# Editing a minibinder against a collagen-like protein

The target is a collagen-like protein from Verrucomicrobiae.

Target sequence: MPFDPALPADGSPLSSAVMRGQLTGLKSLIDALQTILQAQIDGVTTVAPEDPAAVTVSVVGDTLHFTFAIPQGFPGSDGQEGPPGPPGEVSFSDLSDAIAGTSANSDSVAFLGQSADPDYNSSQLQAILDKLDELIGVLRRGGS

Starting binder sequence: SGNHVLSKKQLKQLLRQAKRVLRKNLPPHRAKAAIFAIEIILETAEKYSLTAKLLQQILRDAMAQILADDPKVQKIVLDFIDKFFADNN

Predicted starting complex, target first:
């Protein structure tokens, strides 16, 4: 019997046969979820710029299948931006364990944006202290 | 070995870093589409508890095909994927 989340009905007599049938049906569904051993990209198609991006995901046997529909990227429909210049060559700097969630990435901290006054300026010093506290706070709390 | 399953925290970290790499190296429209593909792949990986080895394979294959017309950016993205999974071995 297929799993039916409406069974057993409220107020019905308890039956070990019905309950065993429901637990067996549920186990079969759980086992199907755990049988993915392989995956395959069946294709990537380019679609019109006005069409939405789409991903189709299906399971056939123990194999997960993906099909992607990727819109042709150009400006006209999404904010009138021309293409950026050629991509620069970018390698990862050391993206080590240090950014792995134990402290926040300092990218969220804006530049202070001040130039030093020629003379002591207590308001400028306080702004520096506040920015340092902001930076320390981001690093200590991590991205929790 | 790659037989482990990435945690939800590791999947969020992967997505965050992938967004950064894609946005830095692609025009906005292309980055948006590639990020969407990765989001669905990662949702699927969480739903089916895919192993790190299988998830890496899917990400590499998808990005290789989506970025087939830009070999320089393709290499950057594939290298990122390989490094992320090496660091999370």
């Amino acid at each position: 019997m297929p799993f039916d989340p409406a069974l057993p009905a409220d107020g019905s007599p308890l039956s070990s046969a019905v309950m065993r049938g429901q637990l067996t049906g549920l186990k079969s569904l759980i086992d199907a979820l755990q049988t993915i051993l392989q995956a395959q990209i069946d294709g990537v198609t380019t679609v019109a710029p006005e069409d939405p991006a789409a991903v189709t995901v299906s399971v056939v046997g123990d194999t997960l299948h993906f099909t992607f529909a990727i819109p042709q990227g150009f400006p006209g429909s999404d904010g009138q931006e021309g293409p950026p210049g050629p991509p620069g060559e970018v390698s990862f700097s050391d993206l080590s364990d240090a950014i792995a969630g134990t402290s926040a990435n300092s990218d969220s901290v804006a530049f202070l944006g001040q130039s030093a006054d020629p003379d002591y300026n207590s308001s400028q010093l306080q702004a520096i202290l506040d920015k340092l506290d902001e930076l320390i706070g981001v690093l200590r709390r991590g991205g929790s | 070995s790659g037989n482990h399953v990435l945690s939800k925290k590791q999947l969020k970290q992967l997505l965050r870093q992938a967004k950064r790499v894609l946005r830095k190296n692609l025009p906005p429209h292309r980055a948006k589409a590639a990020i969407f593909a990765i989001e669905i792949i990662l949702e699927t990986a969480e739903k089916y508890s895919l192993t790190a080895k299988l998830l890496q394979q899917i990400l590499r294959d998808a990005m290789a095909q989506i970025l087939a017309d830009d070999p320089k950016v393709q290499k950057i993205v594939l290298d990122f994927i390989d490094k992320f999974f090496a660091d999370n071995n």

Nothing here comes from experiment: the structures and the effects on binding are all computed predictions.

## The binder's helices and the target's strands

Candidate 1 applies A37Y+Q65W to the starting design, our first incumbent. Binder Ala37, in helix 2, lies against target Phe68, while binder Gln65, in helix 3, meets target Ile41 and Val44. Predicted affinity falls, and the edits are dropped. The candidate cannot be placed reliably on the target. Large rings may not fit where smaller side chains already reach the surface, though either edit could be responsible.

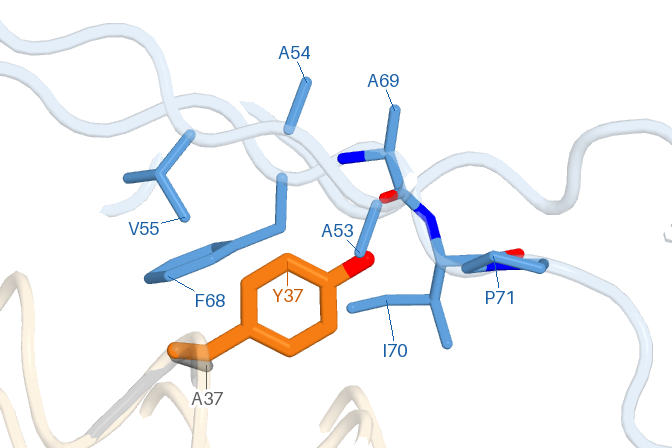
A37Y laid onto the incumbent's pose near target Val55, Phe68 and Ile70, with the old side chain gray, the new one orange and target residues blue. These views use one predicted model apiece and draw its polar contacts as dashes; some don't hold up in repeat predictions, and the text doesn't count them.

Candidate 2, K24Y, replaces a helix 1 lysine that has no lasting contact with the target. Predicted binding is essentially unchanged, so the incumbent stays. The binder shifts, but the tyrosine finds no steady partner either, which probably explains the indifference.

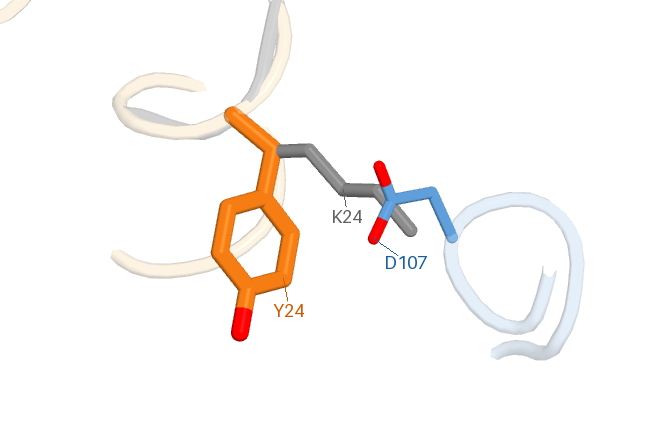
K24Y near target Asp107, with the old binder laid onto the new pose.

Candidate 3 is L54A. Binder Leu54, in helix 3, rests against target Ile36, Gln38 and Ala39. The result is a large predicted loss, and the leucine stays. No dependable pose emerges, but alanine's lone methyl group is presumably too short to cover the surface that leucine buries.

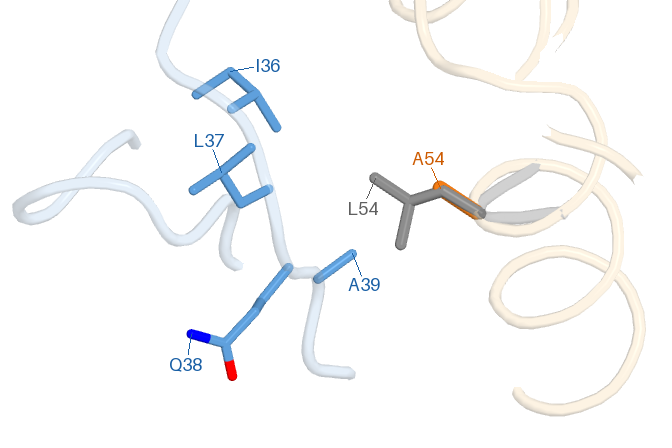
L54A laid onto the incumbent's pose beside target Ile36, Leu37, Gln38 and Ala39.

Candidate 4 combines K32N+L50Q. Binder Lys32, in helix 2, only grazes target Asp78, whereas binder Leu50, in the loop between helices 2 and 3, sits on target Ile36 and Leu64. The modelled interaction gets much weaker, and both edits are discarded. The new arrangement is uncertain. Burying a polar amide against hydrocarbon side chains is a plausible cost, although losing the lysine's charge may also matter.

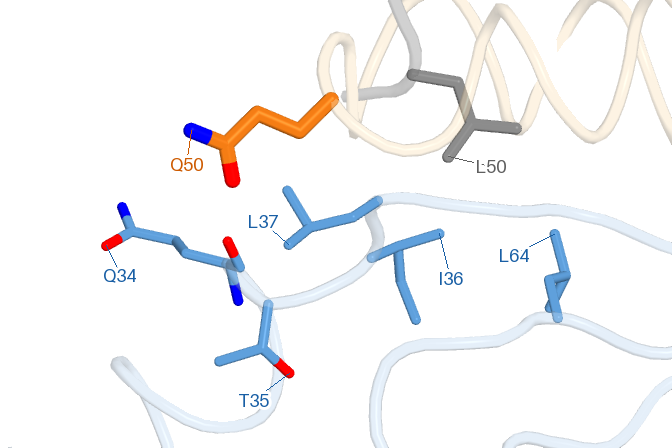
L50Q laid onto the incumbent's pose near target Ile36 and Leu64.

Candidate 5, H29P, alters the beginning of helix 2, where the histidine lies against target Gly73 and Phe74. The edit is computed to be unfavorable and is not kept. The binder moves, leaving proline without a steady target contact. The missing histidine ring is the likely cost, since proline is often tolerated in a helix's first turn.

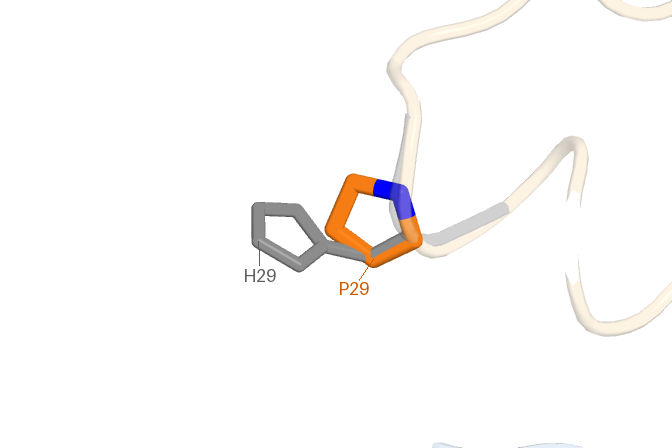
H29P with the old binder laid onto the new pose and no target residue near enough to draw.

Candidate 6 makes the edit I58M in helix 3, where the isoleucine contacts target Ala39 and Phe66. Predicted affinity falls sharply, so the incumbent stands. With no trustworthy pose, the reason is an inference: methionine is also hydrophobic, but its long, flexible chain may not reproduce isoleucine's compact, branched fit.

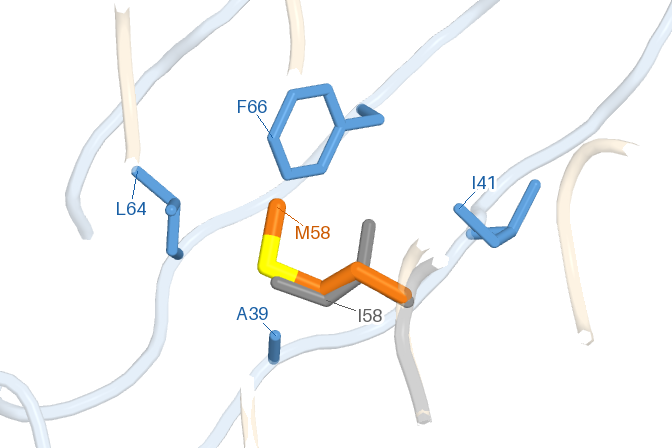
I58M laid onto the incumbent's pose among target Ala39, Ile41, Leu64 and Phe66.

Candidate 7 is Y48M+D70Y. Binder Tyr48, at the end of helix 2, spans target Ile36, Val59 and Leu64; binder Asp70, in a loop, has no regular target partner. The pair is predicted to diminish binding and is set aside. The new contacts cannot be assigned with confidence. Methionine may cover this hydrophobic patch less well than a broad ring, but the two edits are not tested apart.

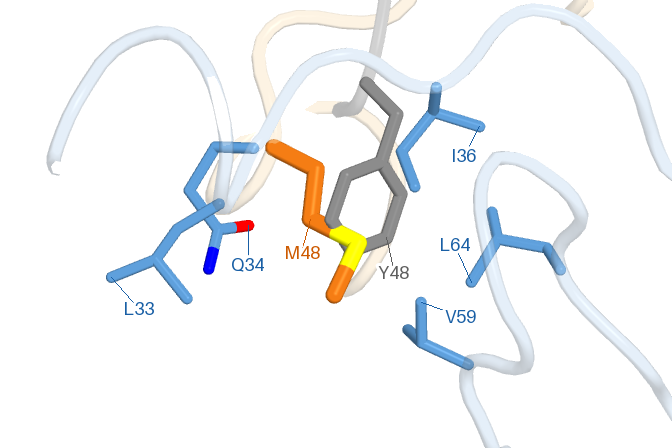
Y48M beside target Ile36, Val59 and Leu64.

## The hydrophobic face and its margins

Candidate 8, D61L+D87E, changes two binder aspartates. Asp61, in helix 3, brushes target Ile41, and Asp87, in helix 4, makes no consistent contact. A predicted loss follows, and neither edit is retained. In the shifted pose, the leucine still only skims target Ile41 and the glutamate remains unengaged. These contacts do not explain the result.

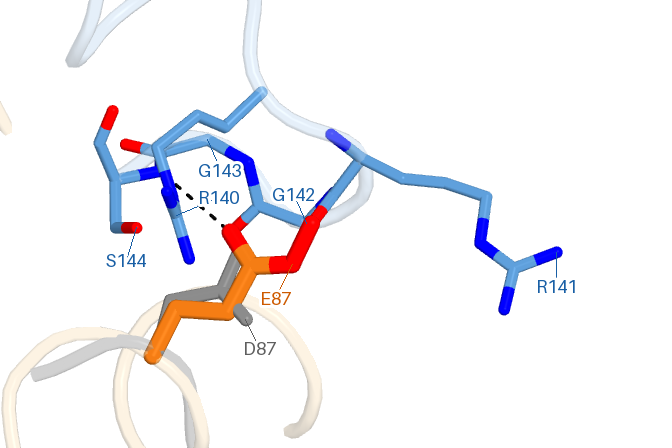
D87E near target Arg140 through Ser144, with the old binder laid onto the new pose.

Candidate 9 introduces T44P within helix 2, where the threonine nestles against target Leu64 and Phe66. This is computed to be strongly unfavorable, and threonine stays. No reliable complex is obtained. Proline lacks the backbone NH needed for helical hydrogen bonding, so it probably distorts a helix that presents several contact residues.

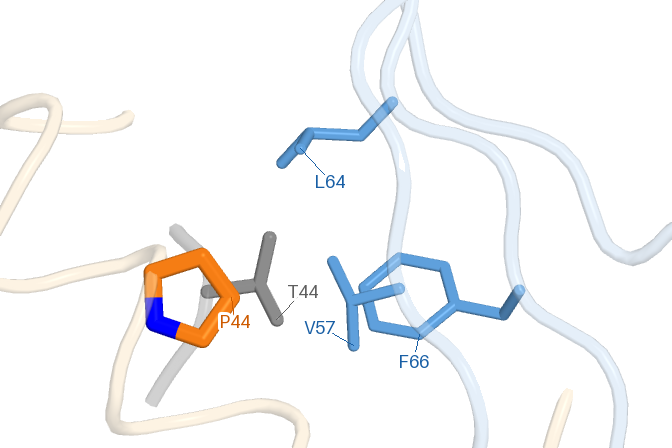
T44P next to target Val57, Leu64 and Phe66.

Candidate 10, V73A+A86K, edits two helix 4 residues, neither in sustained contact with the target. Predicted affinity holds about level, and the incumbent is kept. Although the pose changes, neither replacement engages the target, suggesting that these positions contribute little to the interface.

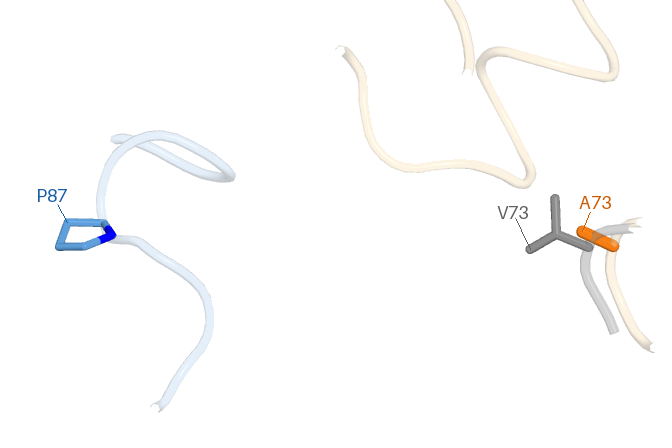
V73A near target Pro87.

Candidate 11 is N25F, at a helix 1 asparagine with no stable target partner. The modelled interaction is about as strong as before, so the edit is not adopted. The binder repositions and the new ring meets target Leu95. That is a chemically sensible pairing, but it may add too little, or be offset by the movement.

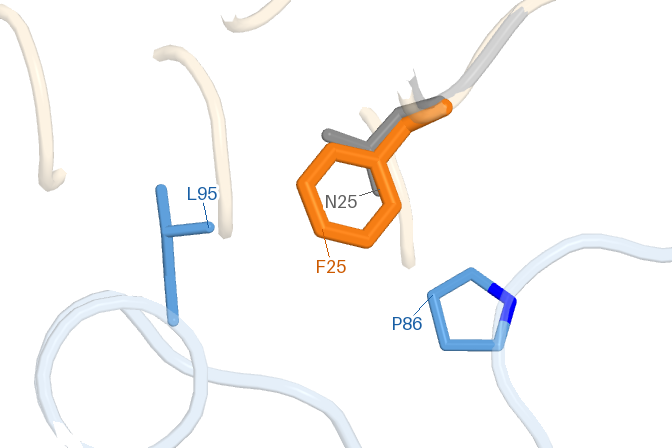
N25F near target Pro86 and Leu95, with the old binder laid onto the new pose.

Candidate 12, F36M, replaces the helix 2 phenylalanine that lies across target Ala53, Ala54 and Val55. It is predicted to diminish binding greatly, and the ring is retained. The candidate's placement is unresolved. These small target side chains may offer a shallow surface that suits a flat, rigid ring better than a narrow, flexible chain.

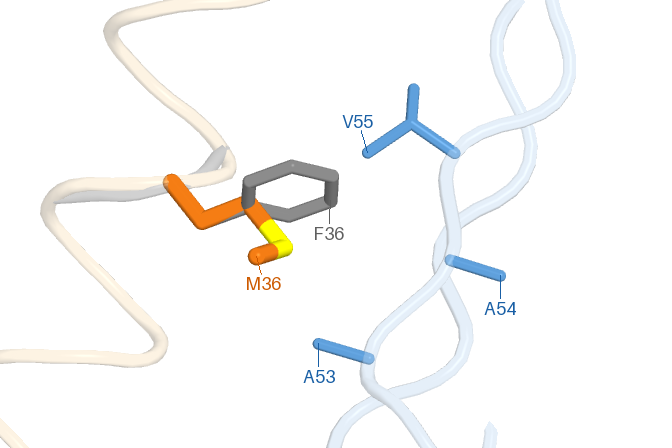
F36M laid onto the incumbent's pose over target Ala53, Ala54 and Val55.

Candidate 13 pairs V21S+I66T. Binder Val21, in helix 1, has no persistent target contact, while binder Ile66, in helix 3, touches target Val44 and Ile70. Predicted affinity drops, leaving the starting design as incumbent. There is no convincing pose to inspect. The smaller, more polar threonine may suit that hydrocarbon patch poorly, and the serine could separately loosen the binder's own fold.

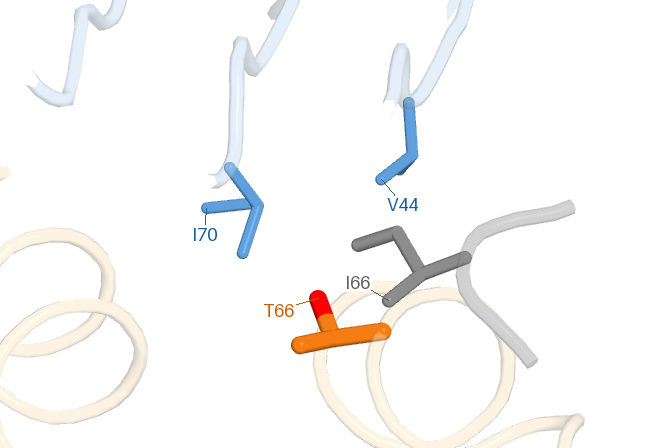
I66T beside target Val44 and Ile70.

## Around the start of helix 2

Candidate 14 is P27G, in the loop leading into helix 2, where the proline makes no steady contact with the target. Predicted affinity rises, and this candidate becomes the incumbent. The pose adjusts, and the backbone of binder Gly27 forms a hydrogen bond to target Asp78.

Nearby residues gain contacts too. Binder His29 hydrogen-bonds to the backbone of target Pro49, binder Arg30 meets target Gly73, and binder Ala33 settles on target Pro71. Glycine permits backbone angles that proline forbids, which may let the beginning of helix 2 seat more closely against the target's loops.

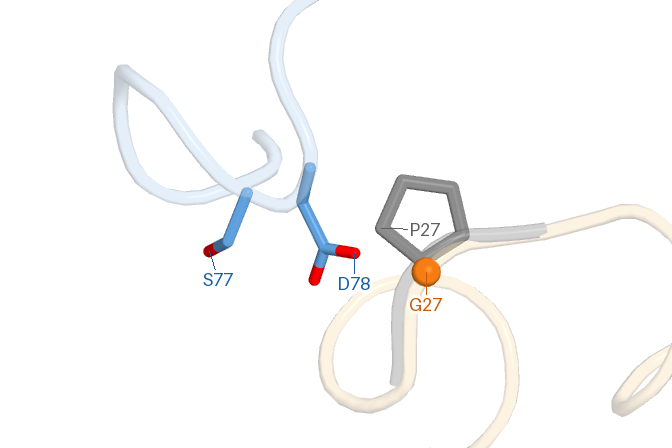
P27G beside target Ser77 and Asp78, with the old binder laid onto the new pose.

Candidate 15 adds R20T+A34L to the P27G incumbent. Neither binder Arg20, in helix 1, nor binder Ala34, in helix 2, holds a regular target contact. Together the edits bring a predicted gain, and both are carried forward. In the new pose, binder Thr20 remains without a partner, binder Leu34 just reaches target Ile70, and binder Leu54 loses its contact with target Ala39. These changes do not readily explain the gain. The larger leucine might alter how the helices sit, but neither edit can be credited alone.

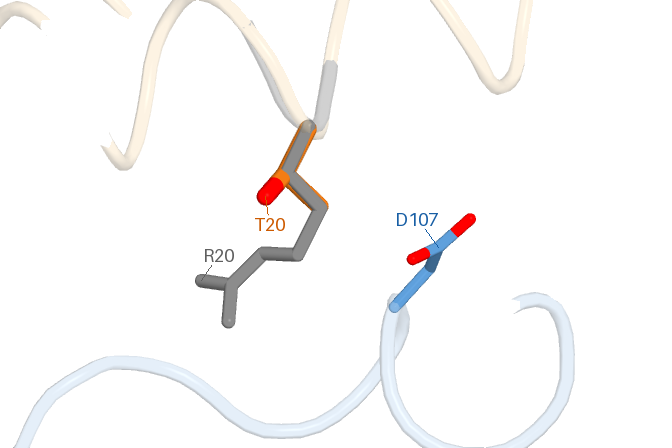
R20T near target Asp107, with the old binder laid onto the new pose.

## Helix 3 and the patch around target Phe68

Candidate 16 applies I41L+I66V to this updated incumbent. Binder Ile41, in helix 2, contacts target Phe66 and Phe68, and binder Ile66 now touches target Phe68 as well as Val44 and Ile70. The modelled interaction gets weaker, so both isoleucines stay.

Binder Leu41 keeps both aromatic partners, but binder Val66 reaches only target Val44 and Ile70. As the pose shifts, binder Leu54 regains target Ala39, and binder Ile58 picks up target Gln40 and Ile41. The shorter valine's loss of target Phe68 may outweigh those additions, though the changed shape at binder position 41 could contribute.

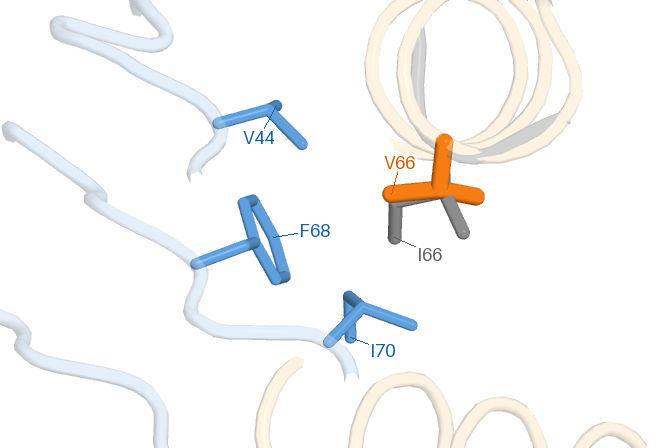
I66V among target Val44, Phe68 and Ile70.

Candidate 17 is L54T+I66L, both in helix 3. In the incumbent, binder Leu54 rests on target Ile36 and Gln38, and binder Ile66 on target Val44, Phe68 and Ile70. Predicted affinity falls steeply, and the incumbent is unchanged.

Binder Thr54 keeps target Gln38 and hydrogen-bonds to the backbone of target Leu37, but gives up target Ile36. Binder Leu66 loses target Phe68, while binder Ile58 again gains target Gln40 and Ile41 in a shifted pose. A new hydrogen bond partly just replaces one with water, so it may not repay the lost hydrophobic contact. That reading agrees with L54A, although I66L may share the cost.

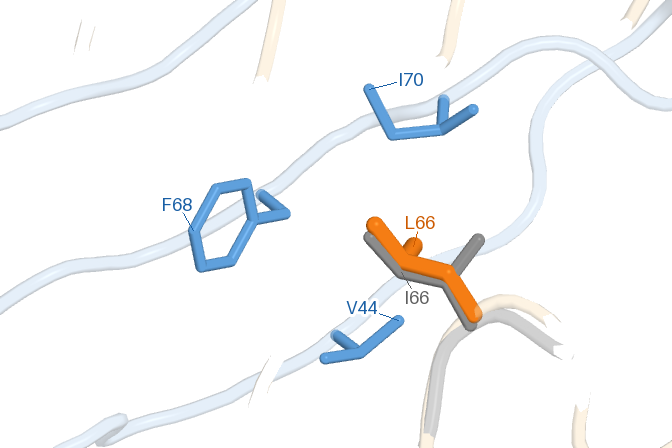
I66L among target Val44, Phe68 and Ile70, with the old binder laid onto the new pose.

## The interface as a whole

The best design overall is candidate 15, which carries R20T+P27G+A34L. Its predicted binding is far stronger than that of the starting design, and its interface is modelled with confidence.

Final binder sequence: SGNHVLSKKQLKQLLRQAKTVLRKNLGPHRAKALIFAIEIILETAEKYSLTAKLLQQILRDAMAQILADDPKVQKIVLDFIDKFFADNN

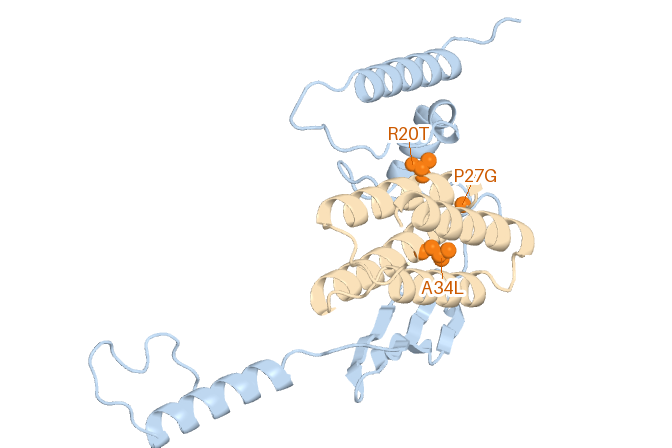
The whole final complex, with the target pale blue, the binder pale orange and the side chains changed by R20T+P27G+A34L as orange spheres.

The predictions favor a closely fitted, mostly hydrophobic face laid across the target's strands. On binder helix 2, that means aromatic rings at Phe36, over target Ala53 to Val55, and probably at Tyr48, over target Ile36, Val59 and Leu64. Between them, the binder's small Ala37 and branched Ile40, Ile41 and Thr44 cover target Val55, Leu64, Phe66 and Phe68.

Binder Leu50, Leu54, Ile58 and Ile66 extend this face with branched hydrocarbon side chains, supported by Ala62 and Gln65. Single edits make the clearest case for the side chains of binder Phe36, Leu54 and Ile58. Most other preferences on this face rest on paired edits, and binder Ile40 and Ala62 are untested.

At the edge, the predictions favor glycine at binder position 27, histidine at 29, and Thr20 with Leu34 as a pair. In the final model, target Asp78 is held by binder Pro28 and the backbone of His29 rather than by Gly27, so the glycine may matter mainly for positioning its neighbors. The changes they disfavor are proline in helix 2, methionine in place of fitted rings or branches, and smaller or more polar residues on the hydrophobic face. Bulky rings at binder positions 37 and 65 together also fare poorly, as does every candidate that replaces Ile66.